Q: How does a binder grip a site where oily side chains, which favor burial, lie among lysines and arginines, which favor water? The target is a cystatin domain-containing protein from the tea plant, Camellia sinensis var. sinensis, and the binder is an 89-residue minibinder.

Target sequence: MTHEDSLRYNKQVKESGGFDVETFPNCSNCIRRPLGKLDKRLRKKLECYSKRAIAEFNLKNSTNFQFVKVHKANARLVSGLVYYITFAAKDPAATKFEIFQVSLHAPIRADIKIYLCRIKPKA

Starting binder sequence: NELSDEEFDARIKSFAKNVKKDPEFQKLYVQKKELEAADDDDDTDDEYDSVMSSMRNLFRKRLKAAGFKSEGFTDDDLDAIIMMAIFFF

Modelled complex:
Amino acid sequence: MTHEDSLRYNKQVKESGGFDVETFPNCSNCIRRPLGKLDKRLRKKLECYSKRAIAEFNLKNSTNFQFVKVHKANARLVSGLVYYITFAAKDPAATKFEIFQVSLHAPIRADIKIYLCRIKPKA
Amino acid sequence: NELSDEEFDARIKSFAKNVKKDPEFQKLYVQKKELEAADDDDDTDDEYDSVMSSMRNLFRKRLKAAGFKSEGFTDDDLDAIIMMAIFFF
Repeated sequence: MTHEDSLRYNKQVKESGGFDVETFPNCSNCIRRPLGKLDKRLRKKLECYSKRAIAEFNLKNSTNFQFVKVHKANARLVSGLVYYITFAAKDPAATKFEIFQVSLHAPIRADIKIYLCRIKPKA
Repeated sequence: NELSDEEFDARIKSFAKNVKKDPEFQKLYVQKKELEAADDDDDTDDEYDSVMSSMRNLFRKRLKAAGFKSEGFTDDDLDAIIMMAIFFF
């Protein structure tokens, strides 16, 4: 990973919270990486996490968003993985859907911990 | 008696790094990539699901051979370790 790539990566992380990053060649195992196309099982797992996140968001915010679909996800290697999931949800009472972002830690052999769930901020 | 969390994590990472070089893993990984490159409703594709099931079975077998108690790993755990091998090592 070049110095220029590292600066671009750090800016992407700072501006997006880690939810919008490029794939960089020759990078260390410490950076966030886009997962690309999700296989069926991984998609279902991330959908499950997103549904838990939106349920928690609804309770905290007195909303009724319903999960629609996962758009994309990034991962970071830690003790297990940290996922950065971008997903759509819709309030049945509204005419539009919102884009949500959730970050969570998924340790090996332990339950997840949701770090953050939010409506995607406008840049 | 399991190791400390830090020792367990280090062993999982070392395992993922080593299994990436396993010829049976590499064969399945090539099949996975070929199916992903095909025209793409492969999240409904039985062949893709079969390759991923085979990969989970391989990882479960290799974890047991490496001295881990394999009965403690869910399929979600195995998928995470597979992703470590694919994306991070």

A: The binder lays its fourth helix across the target's hydrophobic Leu35, Leu42, Leu77, Leu81 and Ile108, with acidic side chains near the target's Lys37, Arg41 and Lys45. All structures and binding effects here are predicted, not measured.

Q: Each candidate is made from the best design so far, the parent, and compared with it. What is the expected outcome of p.Phe88Met?

A: Binding is likely impaired. At the end of the fourth helix, the binder's Phe88 touches the target's Asn29, Arg33, Ala75, Arg76, Leu77 and Leu81. Methionine only grazes Asn29, which suggests that a flexible chain cannot cover this patch as a flat ring does. The starting design remains the parent.

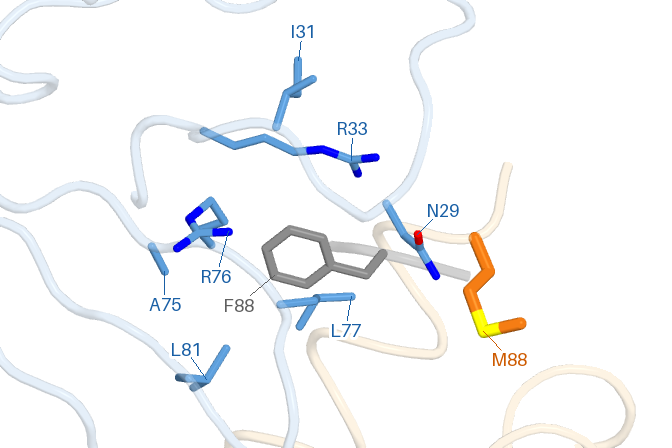
Replacement p.Phe88Met, with the old side chain in gray, the new in orange and target residues, including Asn29, Arg33 and Leu77, in blue. Only one of the repeated predictions is pictured each time, with dashes for its possible hydrogen bonds; the text follows the consensus of the predictions, so the two can differ.

Q: Does p.Met83Leu retain, exceed or fall short of the parent's binding?

A: It is predicted to exceed it. Both side chains, midway along the fourth helix, meet the target's Leu35, Leu42, Leu81 and Tyr83, so the contacts alone do not explain the gain. Branched leucine may fit this oily pocket more snugly, with less flexibility to lose. This candidate becomes the parent.

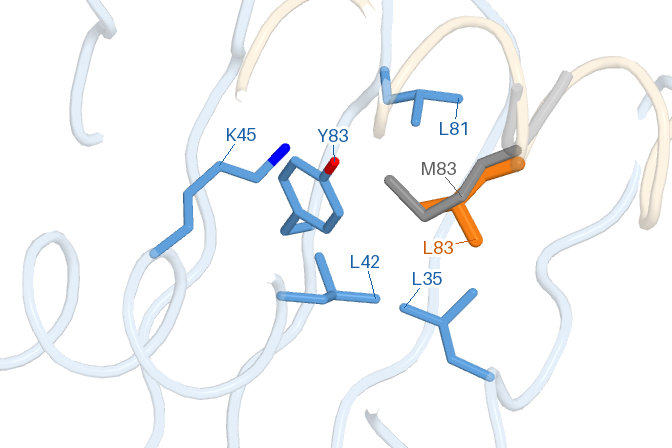
Replacement p.Met83Leu beside the target's Leu35, Leu42, Leu81 and Tyr83.

Q: Does p.Phe89Tyr raise binding?

A: No, it lowers predicted binding. The binder's terminal Phe89 rests against the target's Leu77, whereas tyrosine leaves it and only brushes Arg33. The hydrogen bond from the binder's Lys13 to the target's Val78 backbone also goes. The added hydroxyl may suit this nonpolar spot poorly, and Phe89 stays.

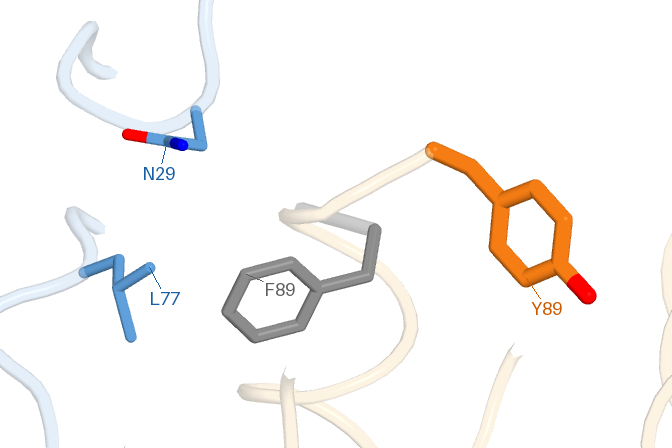
Replacement p.Phe89Tyr near the target's Asn29 and Leu77.

Q: Does p.Phe88Gly undermine what the parent does well?

A: Yes, severely, in the prediction. Without a side chain, the position has only faint contact with the target's Asn29 and Arg33. The binder's Lys13 also loses the target's Leu77 and Val78, and the binder's Leu83 loses Leu42, so the ring may help seat the whole interface. The parent is unchanged.

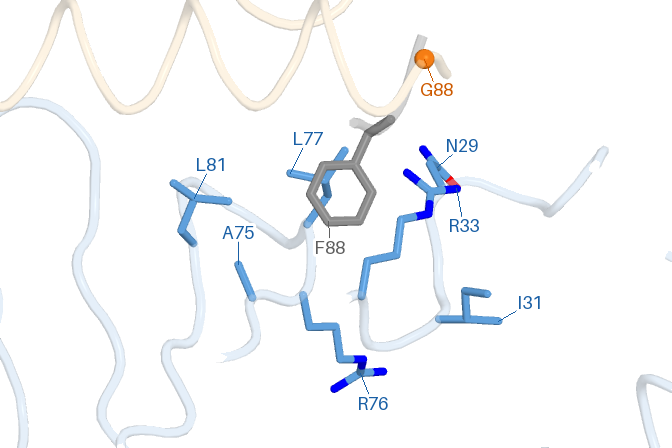
Replacement p.Phe88Gly amid the target's Asn29, Arg33, Leu77 and Leu81.

Q: What is expected of p.Phe88Ala?

A: Binding is likely much impaired. Alanine favors a helix far more than glycine does, yet its methyl group scarcely reaches the target's Asn29 and misses the ring's other partners. That points to lost side-chain contact as the problem, more than helix stability. It is not adopted.

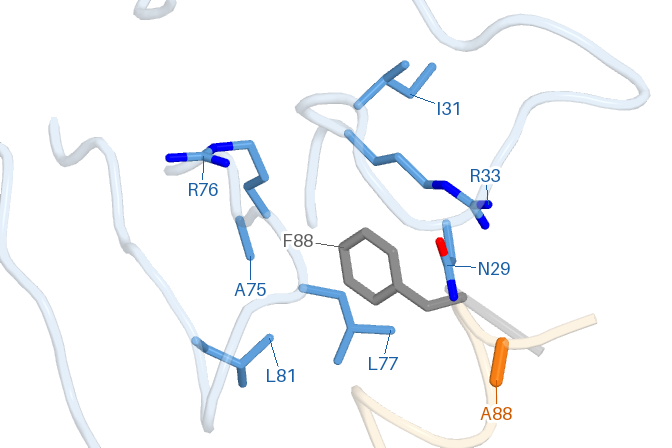
Replacement p.Phe88Ala facing the target's Asn29, Ala75 and Leu77.

Q: Where does p.Phe88Gln stand against the parent?

A: It is predicted to fall far short. Glutamine is longer than alanine but only skims the target's Asn29, Arg33 and Leu77. A polar amide is probably a poor substitute for an aromatic face against leucines, and the parent keeps Phe88.

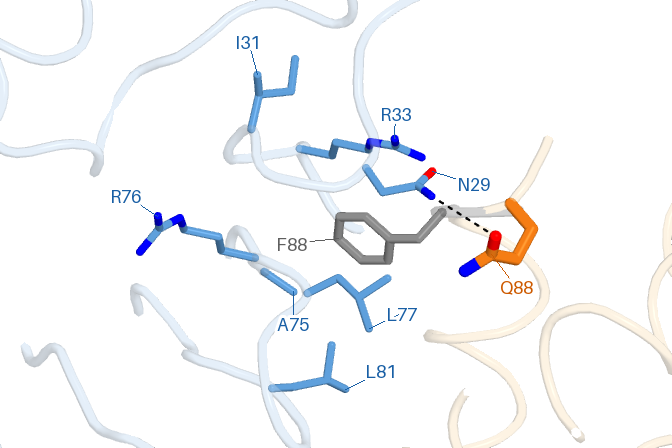
Replacement p.Phe88Gln near the target's Asn29, Arg33 and Leu77.

Q: Does p.Phe88Met raise binding now that the parent carries Leu83?

A: No, modelled binding drops sharply. Methionine now lies against the target's Leu77 but gives up the ring's other partners, and the binder's Leu83 loses the target's Leu42. Hydrophobicity alone appears insufficient in either background, so the replacement is left behind.

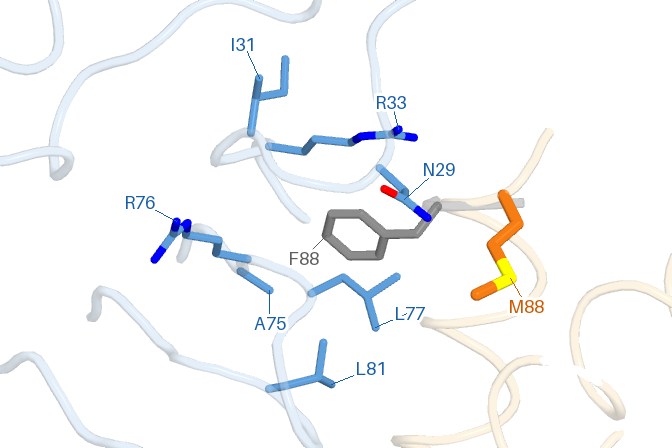
Replacement p.Phe88Met in the Leu83 background, with the target's Arg33, Leu77 and Leu81.

Q: Does p.Ala80Val undercut the parent's strengths?

A: No, it is predicted to build on them. Ala80, in the binder's fourth helix, only brushes the target's Lys45, Leu81, Tyr83 and Ile108. Valine sits firmly against the target's Gly80, Leu81 and Ile108, and the binder's Ile12 and Ile81 also reach Ile108, although its Met84 lets go. The extra methyl groups plausibly fill a hydrophobic gap. Val80 joins Leu83 in the parent.

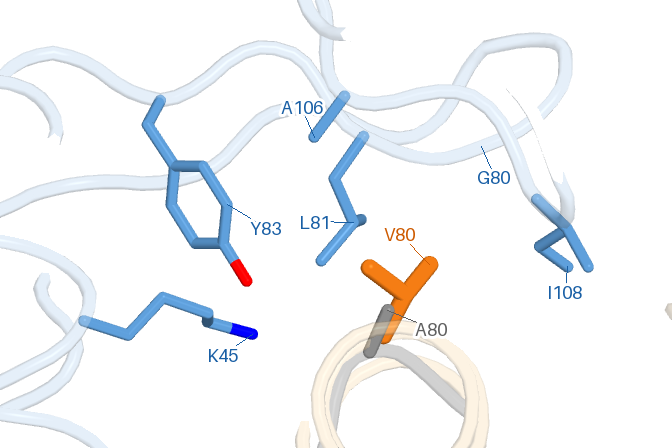
Replacement p.Ala80Val among the target's Gly80, Leu81 and Ile108.

Q: What is the outlook for p.Asp75Gln?

A: Binding is likely improved. In the parent, Asp75 at the start of the fourth helix forms a salt bridge with the target's Arg41; glutamine keeps the contact without the charge. The target's Lys45 also trades its salt bridge with the binder's Asp79 for one with Asp76. These changes do not clearly explain the gain, though a neutral residue may ease repulsion among the binder's clustered aspartates. Gln75 is carried forward.

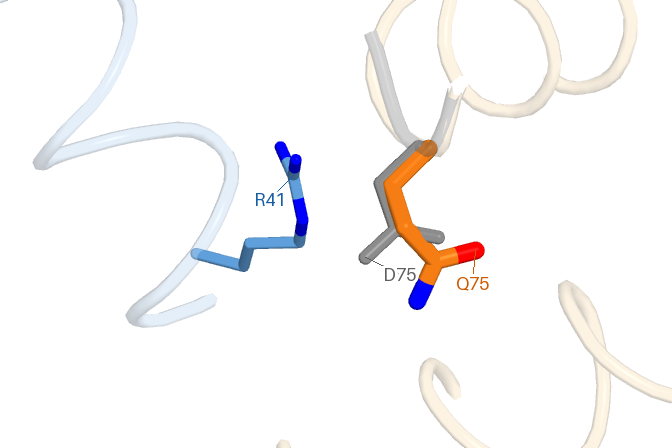
Replacement p.Asp75Gln next to the target's Arg41.

Q: Does p.Phe87Met match, surpass or trail the parent?

A: It trails in the prediction. Like Phe87, late in the fourth helix, methionine hydrogen-bonds through its backbone to the target's Arg33 and touches Leu35, and it even adds packing against Arg33. However, the binder's Leu83 loses the target's Leu42, and its Asp49 loses Lys40. The rigid ring may hold the binder in a better position, and it is retained.

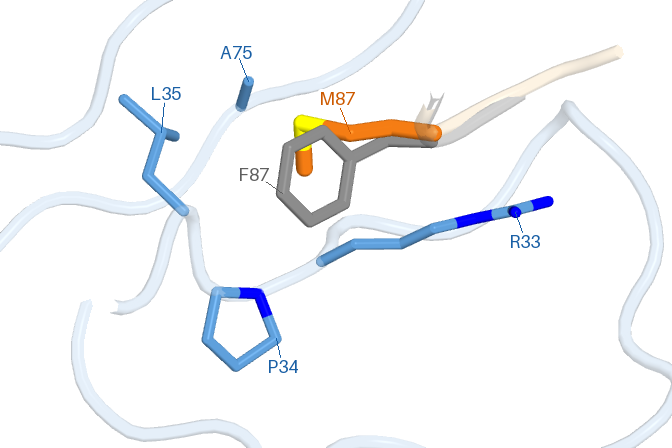
Replacement p.Phe87Met by the target's Arg33, Pro34 and Leu35.

Q: Is binding raised by p.Gln75Arg?

A: No, it is expected to fall steeply. Arginine still touches the target's Arg41, but brings positive charge against positive charge. Farther away, the binder's Ile12 and Lys13 lose their hold on the target's Ile108, Leu77 and Val78. Repulsion is a reasonable inference, since both the acidic and the neutral residue fare better here. Gln75 stays.

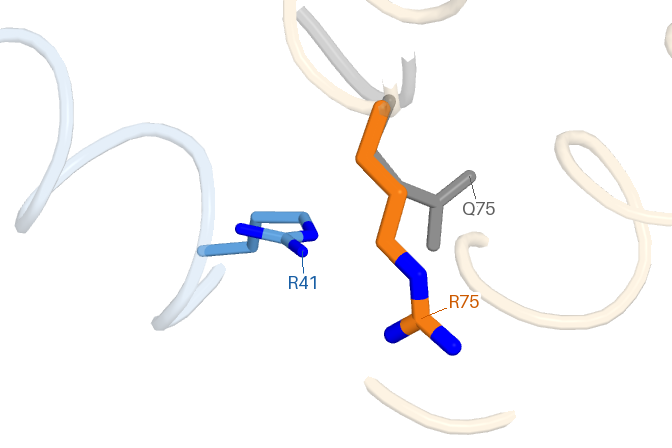
Replacement p.Gln75Arg alongside the target's Arg41.

Q: Does p.Asp79His undermine the parent?

A: Yes, heavily, by prediction. Asp79, in the fourth helix, has only slight contact with the target's Arg41 and Leu42, while histidine hydrogen-bonds to the target's Asp39 and presses against Leu42. Yet the salt bridge between the binder's Asp76 and the target's Lys45 disappears, as do the binder's Lys13 contacts with Leu77 and Val78. The bulkier ring may displace the helix, or the negative charge may be missed. The parent keeps Asp79.

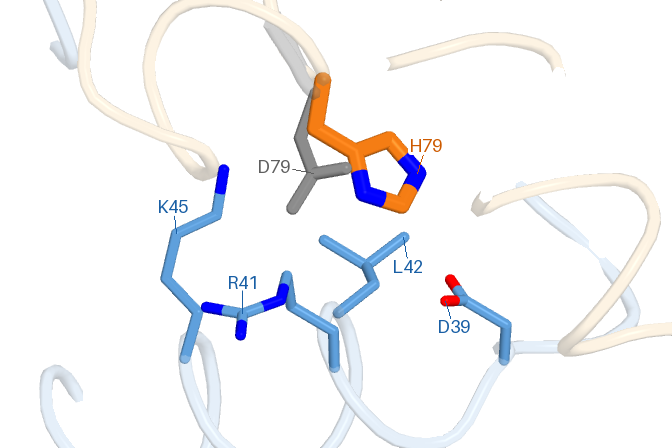
Replacement p.Asp79His among the target's Asp39, Arg41, Leu42 and Lys45.

Q: What outcome is expected for p.Phe88Tyr?

A: Binding is likely much impaired. Tyrosine keeps the target's Asn29 and Leu77 but loses Arg33, Ala75, Arg76 and Leu81. The binder's Phe87 picks up some of those partners, apparently without compensating. The patch seems to require phenylalanine's particular size and nonpolar shape, with no allowance for a hydroxyl. Phe88 remains.

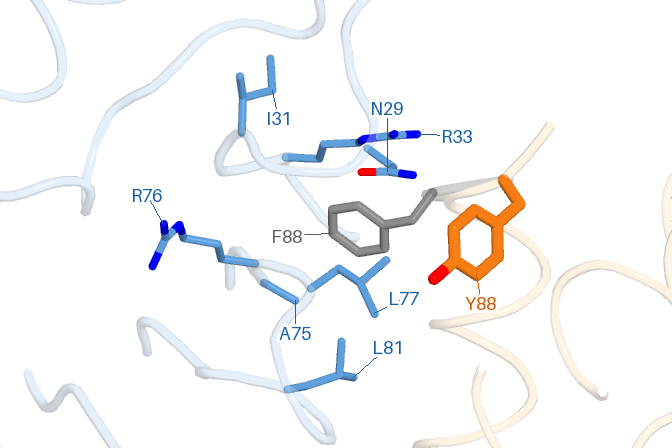
Replacement p.Phe88Tyr with the target's Asn29, Ala75, Leu77 and Leu81.

Q: Does p.Tyr48Ser retain, exceed or fall short of the parent's binding?

A: It is computed to fall far short. Tyr48, on the binder's third helix, hydrogen-bonds to the backbone of the target's Lys37 and lies against Lys37 and Asp39. Serine only grazes Asp39, and the binder's Glu36 and Asp45 lose Lys37 too. The hydroxyl probably needs the ring's reach to hold this target loop, so Tyr48 is kept.

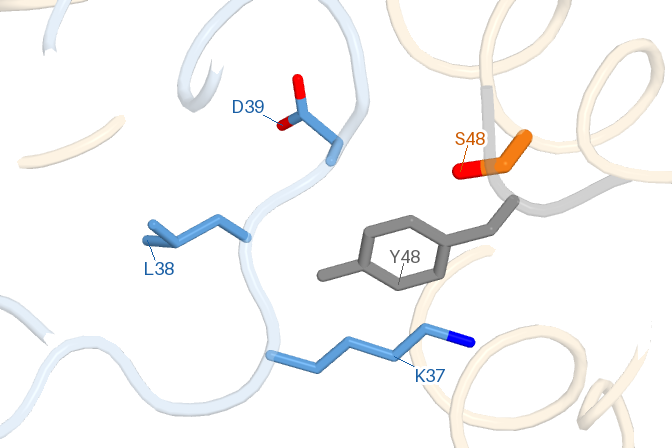
Replacement p.Tyr48Ser opposite the target's Lys37, Leu38 and Asp39.

Q: Does p.Gly72Leu strengthen binding?

A: No, predicted binding is about flat. Gly72, in the loop before the fourth helix, hardly meets the target's Arg109. Leucine makes fuller contact, but the binder's Phe8 loses that same arginine, so one contact may simply substitute for another. The parent stands.

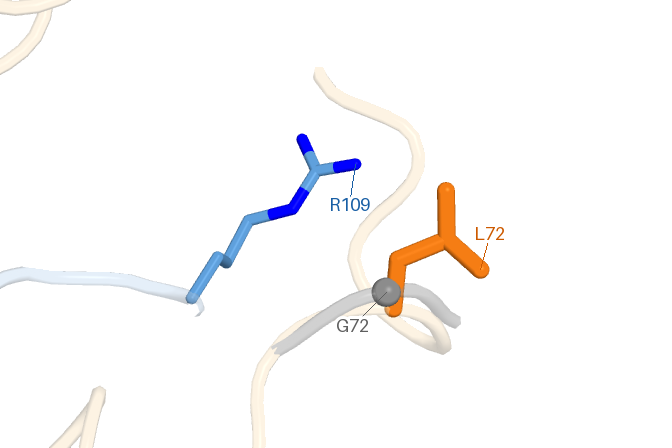
Replacement p.Gly72Leu close to the target's Arg109.

Q: Does p.Leu83Glu erode what the parent does well?

A: Yes, the prediction is weaker binding. Glutamate forms a salt bridge with the target's Lys45 and a hydrogen bond with its Tyr83, but abandons leucine's packing against Leu35, Leu42 and Leu81. Several binder contacts with the target's Lys37 also vanish. The new polar bonds apparently do not repay the loss of hydrophobic filling, and Leu83 stays.

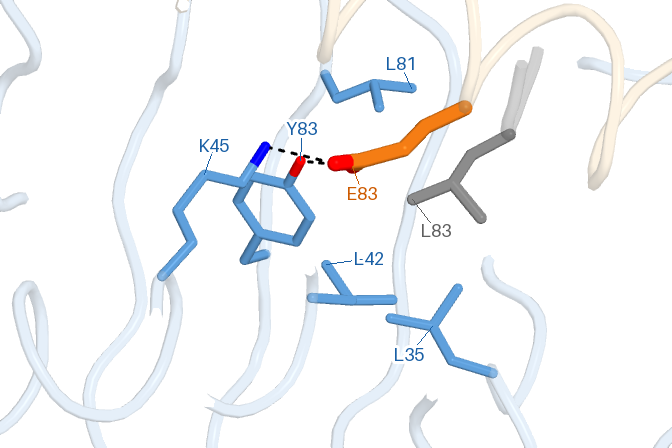
Replacement p.Leu83Glu among the target's Leu35, Leu42, Lys45, Leu81 and Tyr83.

Q: Which design is best overall?

A: The one carrying p.Asp75Gln/p.Ala80Val/p.Met83Leu. It is predicted to bind far better than the starting design, and its interface is modelled with confidence.

Final binder sequence: NELSDEEFDARIKSFAKNVKKDPEFQKLYVQKKELEAADDDDDTDDEYDSVMSSMRNLFRKRLKAAGFKSEGFTQDDLDVIILMAIFFF

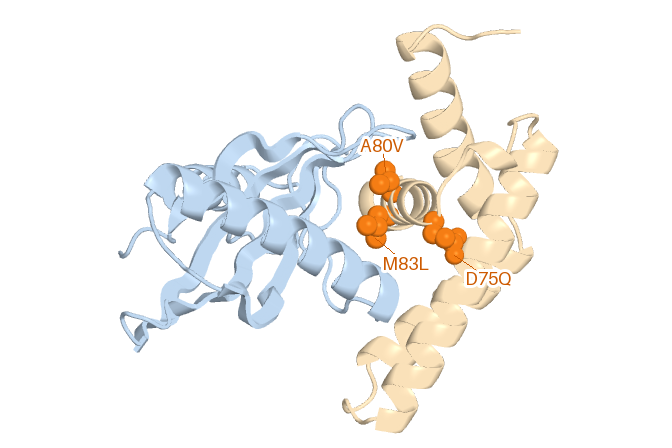
The whole final complex, with the target in pale blue, the binder in pale orange and side chains that differ from the start as orange spheres.

Q: What does this target want from a binder?

A: The predictions favor a closely fitted hydrophobic face on the fourth helix. That means valine at binder position 80 against the target's Gly80, Leu81 and Ile108, leucine at 83 in the pocket lined by Leu35 and Leu42, and phenylalanines at 87, 88 and 89. Phe88 appears especially demanding, since smaller, flexible, polar and hydroxylated substitutes all fare worse.

Around that face, they favor tyrosine at binder position 48 to reach the target's Lys37 backbone, neutral glutamine at 75 beside Arg41, and aspartate over histidine at 79. The binder's Lys13 and Asp76 also make contacts that several weaker candidates lose, though neither position is varied directly.

They disfavor positive charge at 75, an acid at 83, and a hydroxyl on the rings at 88 or 89. A new contact or salt bridge is no assurance of better predicted binding when it comes at the cost of the existing fit.